Designing a nanobody against an HTH arsR-type domain

Our target was an HTH arsR-type domain-containing protein from Bacillota.

The target sequence: MDNKPNKEQIIDIFRQCIPFFNVLADENRQNIIMLLAEEEEGLNVNKITEGISLSRPAISHHLKILKQAGFVGIKKVGTENFYFLTLKSPIEKIKLLMSFIEGTCHFR

The starting nanobody, numbered sequentially along the chain: EVQLVESGGGLVQAGGSLRLFCAASGFTFSDYHTAWLRQAPGKRREWVALILLSGSTIYADSVKDRFTISRDNAKNTVSLQMNSLKPEDTAIYFCARIDSKGRQLWGQGTQVTVSS

Predicted starting complex, target first:
Amino acid sequence: MDNKPNKEQIIDIFRQCIPFFNVLADENRQNIIMLLAEEEEGLNVNKITEGISLSRPAISHHLKILKQAGFVGIKKVGTENFYFLTLKSPIEKIKLLMSFIEGTCHFR
Amino acid sequence: EVQLVESGGGLVQAGGSLRLFCAASGFTFSDYHTAWLRQAPGKRREWVALILLSGSTIYADSVKDRFTISRDNAKNTVSLQMNSLKPEDTAIYFCARIDSKGRQLWGQGTQVTVSS
């Protein structure tokens, strides 16, 4: 059996990853991710606002986008929502895409 | 010896359901990504569904919401539940193991025939 992924598999995985790349292309979302990466237990919106030069509504908007893409989760601590990273699945899919490209494309 | 064996294929009428199974010997499915692919006569092999190490799943648009890939770690099997079958789903279905380098090992396949 041919051990190489076919071009249709690569295109399909690539299309699954496009939303991840679109979410990650925004500099503000990059900054939020890096801020959350330092805090295993997460941060509430007030703490995120202290670290990012954006209005609170803008940060909440970005957190919603990140949550919808599966990059962050929410847990309630007392009366506050804490946001934390959930990057495992998105990164696993991106890694698979890169492995397929590397295994099929003839790199120099 | 590392081997994958597909089963559960057969003849089914349009609108029906079928469940395929993939059994592994020589390795554990939980250590790899696993895919289902299919090939109809005279056509190229096409992607159907993928289950990643994490348990995350990916589906081709043509089967989305009709097919479900699952992994049973206790039985060391992967399955494909196929609902609302159409004649264009007729194909030989292959199970494939995918390693971290993207290399695939395939089974011999099981035939699915959907009559109108």

All structures and binding effects here were computed rather than measured, so they may be mistaken.

The first mutant, p.Leu52Arg + p.Ile98Tyr + p.Arg103Leu, was inferior to the starting nanobody by the score. It put a charge into CDR2, while CDR3 lost a charge and gained a ring. Neither nanobody could be placed reliably on the target, so contacts offered no explanation, and the start remained the current lead.

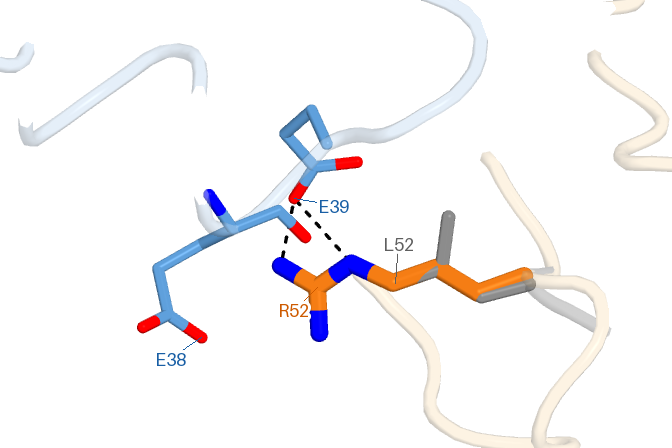
The p.Leu52Arg site near target Glu38 and Glu39, with the old binder laid onto the new pose; close-ups show old side chains gray, new ones orange and target residues blue. Dashes in these pictures mark polar contacts in a single prediction; some don't hold up in repeat predictions, and the text doesn't count them.

Next, p.His33Arg + p.Ser54Tyr + p.Arg103Lys was about as likely to bind as the start, by the model. It did adopt a defined position. Its Arg33 lay against target Leu96 and hydrogen-bonded to target Ser99, its Tyr54 rested on target Lys88 and Glu92, and its Lys103 grazed target Asn3. That brought no clear advantage, and the mutant was set aside.

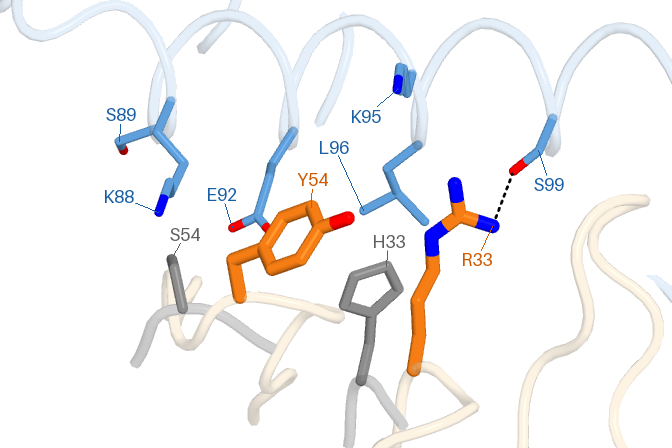
The p.Ser54Tyr + p.His33Arg sites with target residues including Lys88, Glu92, Leu96 and Ser99.

The single mutation p.Leu53Thr also left the score about level. The small, polar threonine in CDR2 hydrogen-bonded to target Glu92 through both backbone and side chain, but it was not kept.

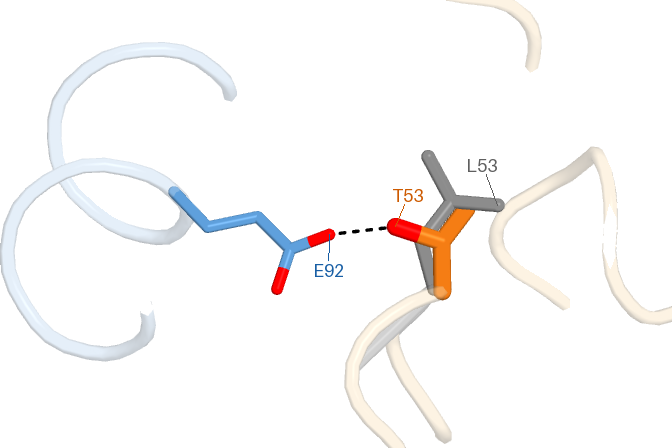
The p.Leu53Thr site beside target Glu92.

With p.Leu53Tyr + p.Ile58Lys + p.Ile98Pro + p.Gly102His, binding became less likely, by the model. Adding a proline and removing a glycine might have restricted the shape of CDR3, though without a dependable pose that was only a guess.

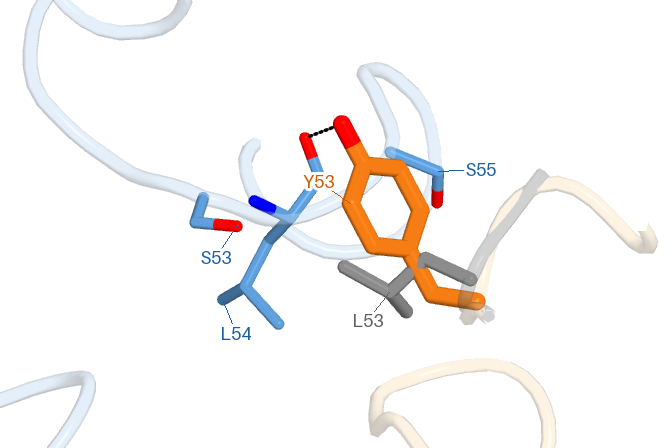
The p.Leu53Tyr site near target Ser53, Leu54 and Ser55, with the old binder laid onto the new pose.

The combination p.Leu52Met + p.Leu53Phe + p.Ser100Tyr + p.Gly102Thr was inferior by the score. It added bulk to CDR2 and CDR3, and again the placement was too uncertain to say why it lost.

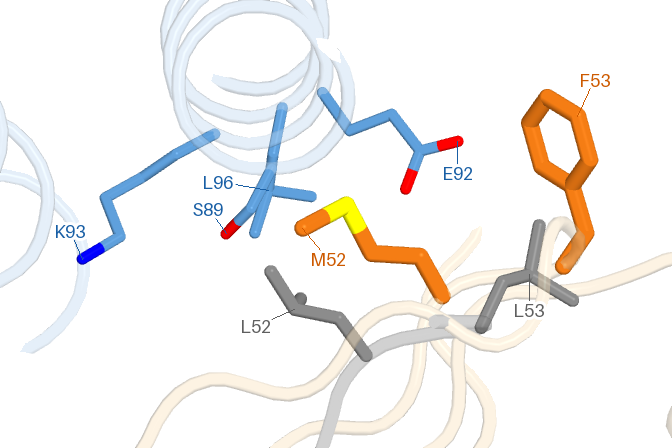
The p.Leu52Met + p.Leu53Phe sites with target Ser89, Glu92, Lys93 and Leu96.

Then came p.Arg103Lys alone, which was superior to the start by the score and became the current lead. Lysine preserved the positive charge in CDR3 with a smaller tip, and the nanobody now had a well-defined pose. Yet its Lys103 only brushed target Asn3, so direct contact hardly explained the gain.

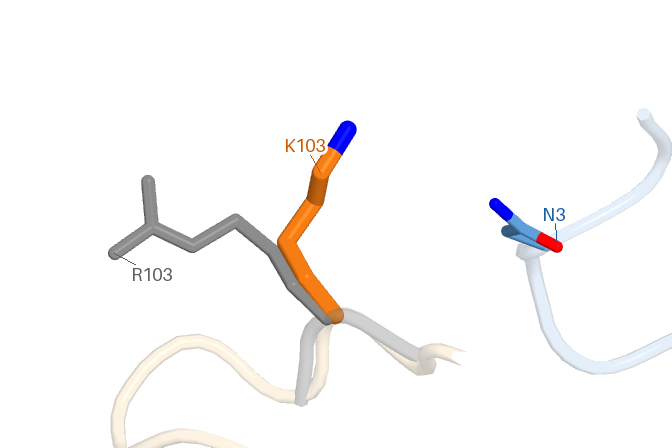
The p.Arg103Lys site beside target Asn3.

On that background, p.Ser54Tyr made the nanobody less likely to bind, by the model. Its Ser54 had touched target Lys88 and held target Glu92 with both backbone and side-chain hydrogen bonds. With tyrosine, the pose became uncertain. Losing the short hydroxyl's bond may have mattered here, although tyrosine had been accommodated earlier in the company of binder Arg33.

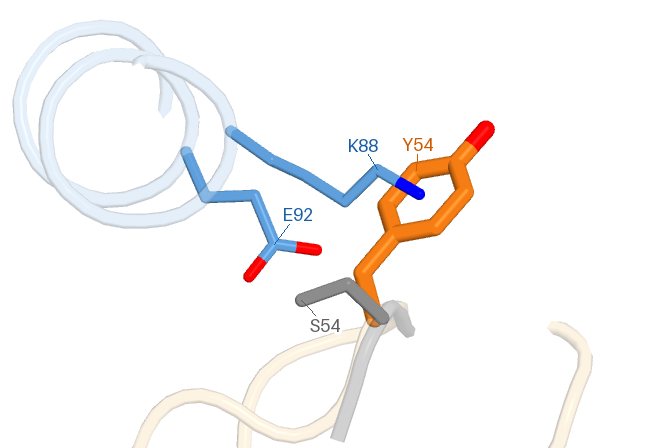
The p.Ser54Tyr site with target Lys88 and Glu92.

The mutant p.Leu52Phe + p.Leu53Glu + p.Lys101Phe + p.Gly102Ala was far inferior by the score. In the current lead, Leu52 lay along target Glu92 and Lys93, and the backbone of binder Leu53 bonded to that same glutamate, while the two CDR3 residues only skimmed the surface. The mutant had no reliable placement. An acid beside target Glu92 could have been repelled, but the four mutations were not separated.

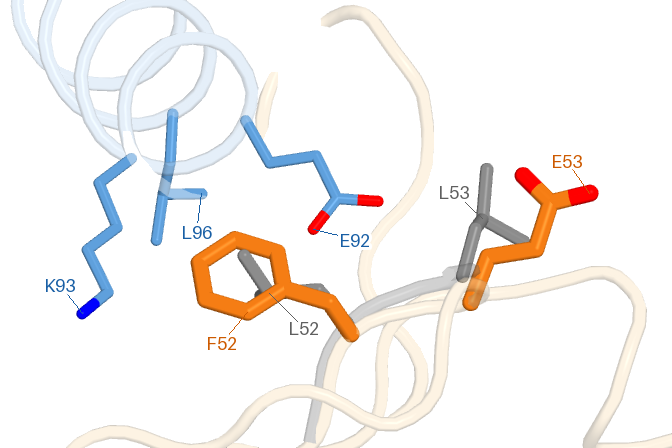
The p.Leu52Phe + p.Leu53Glu sites with target Glu92, Lys93 and Leu96.

By the model, p.Leu50Ile left the likelihood of binding essentially unchanged. Moving the branch of this CDR2 side chain shifted its contact from target Ile13 to target Leu96. Binder Ile58 picked up target Ile13, while binder Trp106 lost target Asp2. It looked like an even trade, and leucine stayed.

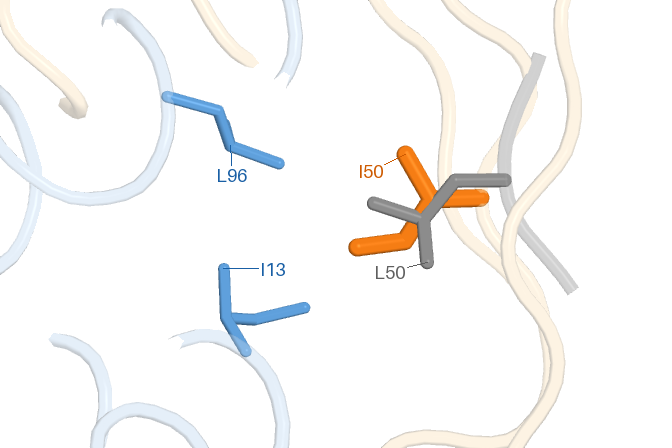
The p.Leu50Ile site with target Ile13 and Leu96.

The next mutant, p.His33Arg + p.Ser54Tyr + p.Ile58Phe + p.Leu105His, was superior by the score. Binder Ile58 had touched only target Gln16 and Lys93, whereas phenylalanine also reached target Ile13, Cys17 and Leu96, a nonpolar patch plausibly suited to a broad ring. Binder His33 had leaned on target Glu92, but arginine instead lay on target Leu96 and hydrogen-bonded to target Ser99. Binder position 105, previously without a lasting contact, now met target Met1 and bonded to target Asp2.

The nanobody's Tyr54 retained the backbone bond to target Glu92, and its Ser56 gained bonds to that glutamate, perhaps replacing what the lost serine had supplied. In the framework, Trp47 gave up target Phe100 and a bond to the backbone of target Gln9, and bonded to target Asp12 instead. No single mutation could be credited, and all four entered the current lead.

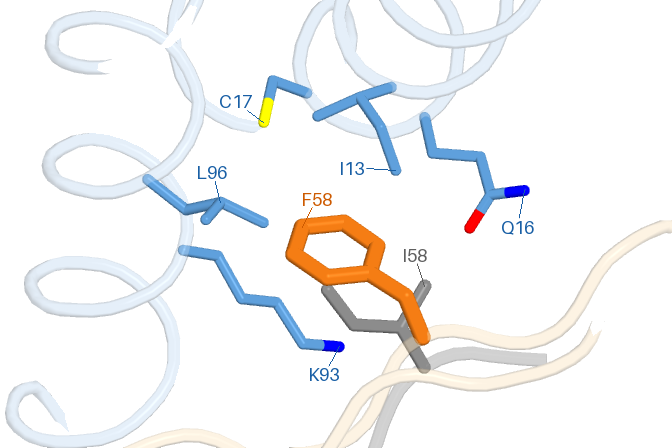
The p.Ile58Phe site with target Ile13, Gln16, Cys17, Lys93 and Leu96.

Tried again in this setting, p.Leu50Ile made binding more likely, by the model, and was carried forward. Leucine had been touching target Phe100, and isoleucine kept that contact while adding target Leu96. Binder Lys103 also settled against target Asn3, and binder His105 bonded to it. The swap that had earlier exchanged one hydrophobic partner for another now added one, which may be why the outcome differed.

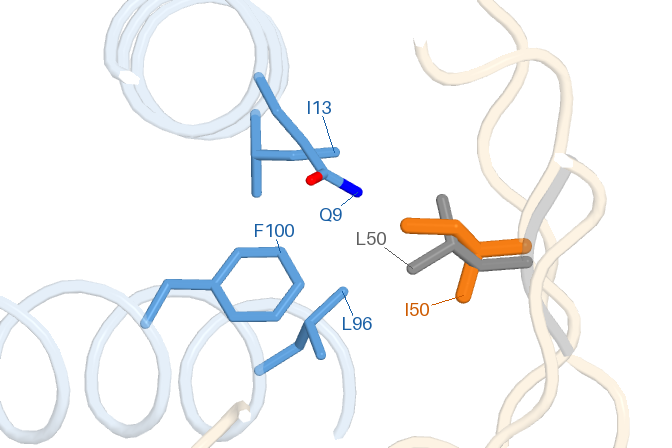
The p.Leu50Ile site with target Gln9, Ile13, Leu96 and Phe100.

By the score, p.Thr57Leu + p.Ser100Met + p.Lys101Asn was far inferior to the current lead. All three positions made only glancing contact, before and after. The losses lay elsewhere: the backbone bond from binder Leu53 to target Glu92, the bond from binder His105 to target Asn3, and the contact of binder Trp106 with target Met1. That suggested an indirect disturbance of the loops.

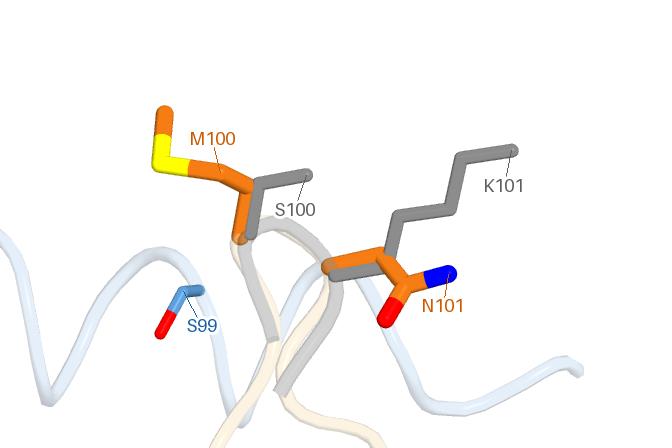
The p.Lys101Asn + p.Ser100Met sites near target Ser99.

The mutant p.Tyr54Trp + p.Gly55Lys + p.Ser100Leu + p.Gln104Ser was much less likely to bind, by the model. Tryptophan kept the tyrosine's contacts, lysine stayed peripheral, and leucine sat against target Ser99. But binder Gln104 had paired backbone to backbone with target Asn3 and bonded to target Gln9, and the shorter serine engaged only the asparagine, without that pairing. Binder Arg33, Arg45 and Trp47 also lost their hydrogen bonds to target Ser99, Asn6 and Asp12, respectively. A little extra packing apparently could not repay those losses.

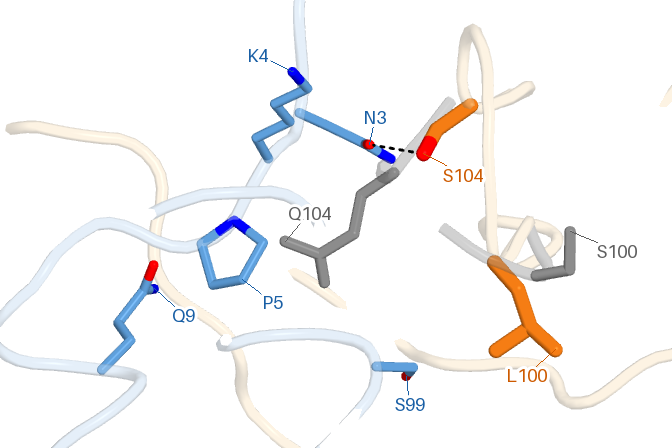
The p.Gln104Ser + p.Ser100Leu sites with target Asn3, Lys4, Pro5, Gln9 and Ser99.

With p.Arg33Ala + p.Ile98Tyr + p.Lys103Gln, the design was far inferior by the score, and its pose was no longer trustworthy. Alanine removed the long side chain that had reached target Leu96 and Ser99, and glutamine replaced the lysine resting on target Asn3. Tyrosine may have been too large where binder Ile98 had fitted against target Leu96 and Phe100. Any of these could have contributed.

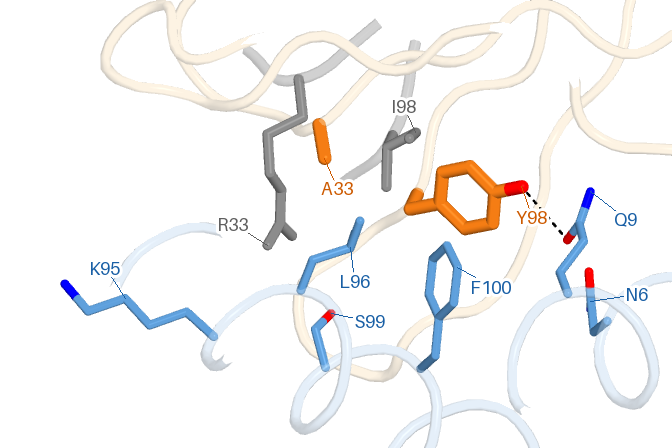
The p.Ile98Tyr + p.Arg33Ala sites with target residues including Gln9, Leu96, Ser99 and Phe100.

The set p.Tyr32Ser + p.Leu53Asn + p.Lys101Asn was more likely to bind, by the model, and became the current lead. Little changed locally. Binder position 32 still had no steady partner, position 53 kept its backbone bond to target Glu92, and position 101 still grazed target Ser99 and Gly103. Binder Gln104 gained a further backbone bond to target Asn3, but the mutated residues' own contacts did not explain the improvement.

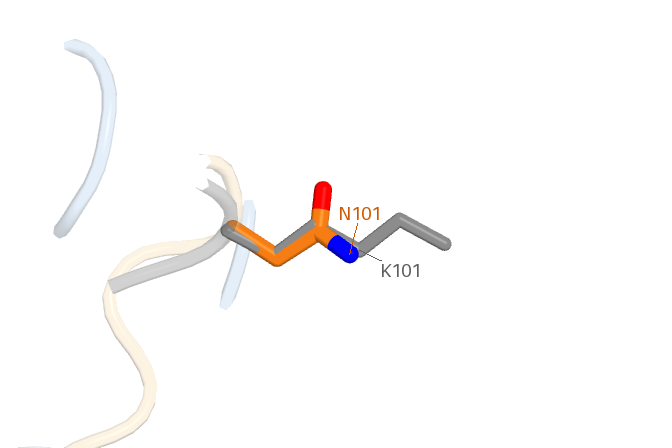
The p.Lys101Asn site, with no target residue close enough to be drawn.

Against that design, p.Arg33Gln + p.Ser56Ile + p.Thr57Asn + p.Tyr59Thr was far inferior by the score. Binder Ser56 had hydrogen-bonded to target Ser89 and Glu92, which an isoleucine side chain cannot do. The backbones of binder Thr57 and Tyr59 had held target Lys93 and Gln16, and binder Arg33 had reached target Leu96 and Ser99. Altering so many polar anchors together probably accounted for the lack of a settled pose.

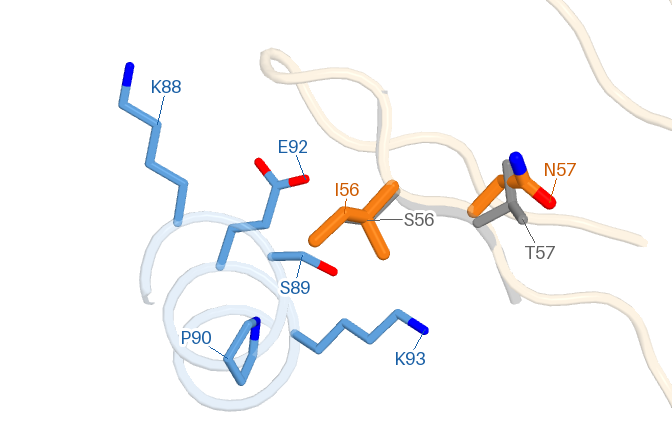
The p.Ser56Ile + p.Thr57Asn sites near target Lys88, Ser89, Pro90, Glu92 and Lys93, with the mutant laid onto the earlier design's pose.

The mutant p.Tyr54Phe + p.Thr57Arg + p.Phe58Trp + p.Tyr59Phe was much less likely to bind, by the model, and could not be placed with confidence. Tryptophan may have overfilled the patch that binder Phe58 had occupied, and arginine may have brought unwelcome positive charge near target Lys93. Two tyrosine hydroxyls went at the same time, so the cause remained open.

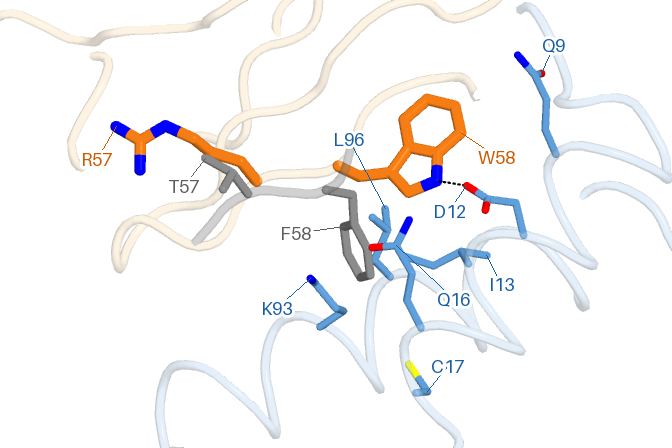
The p.Phe58Trp + p.Thr57Arg sites with target residues including Ile13, Gln16, Cys17, Lys93 and Leu96.

The best design overall therefore carried p.Tyr32Ser + p.His33Arg + p.Leu50Ile + p.Leu53Asn + p.Ser54Tyr + p.Ile58Phe + p.Lys101Asn + p.Arg103Lys + p.Leu105His. It was far superior to the start by the score, and its interface was predicted with confidence.

Its sequence: EVQLVESGGGLVQAGGSLRLFCAASGFTFSDSRTAWLRQAPGKRREWVAIILNYGSTFYADSVKDRFTISRDNAKNTVSLQMNSLKPEDTAIYFCARIDSNGKQHWGQGTQVTVSS

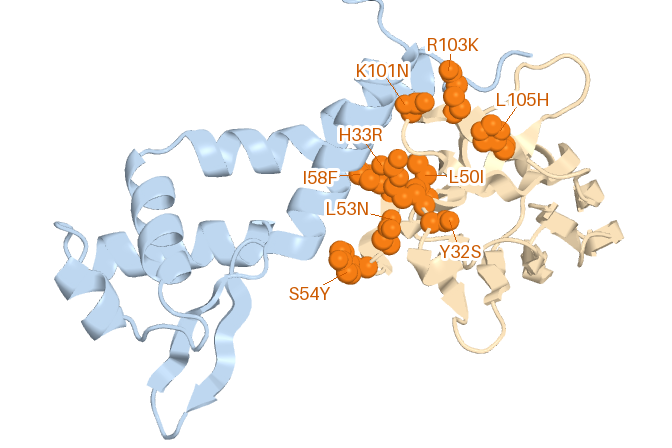
The whole final complex, with the target pale blue, the binder pale orange and side chains that differ from the start as orange spheres.

So what did this target want from a binder? The predictions favored a hydrophobic center, with medium aliphatic side chains at binder positions 50, 52 and 98 and phenylalanine at 58, together covering target Ile13, Cys17, Leu96 and Phe100. Around it they favored hydrogen bonds: from binder Arg33 to target Ser99, from binder Ser56 and the CDR2 backbone to target Glu92, and from framework Trp47 to target Asp12. The nanobody's Lys103, Gln104 and His105 supplied a polar partner for the target's N-terminal loop around Asn3.

The predictions went against mutants that replaced binder Leu52, Thr57, Ile98 or Gly102, shortened Arg33, enlarged Ser100 or Phe58, or put an acid or aromatic ring at position 53, although all of those changes came in groups. And they favored binder Ile50 and Tyr54 only in certain company, so a mutation was best judged together with its neighbors.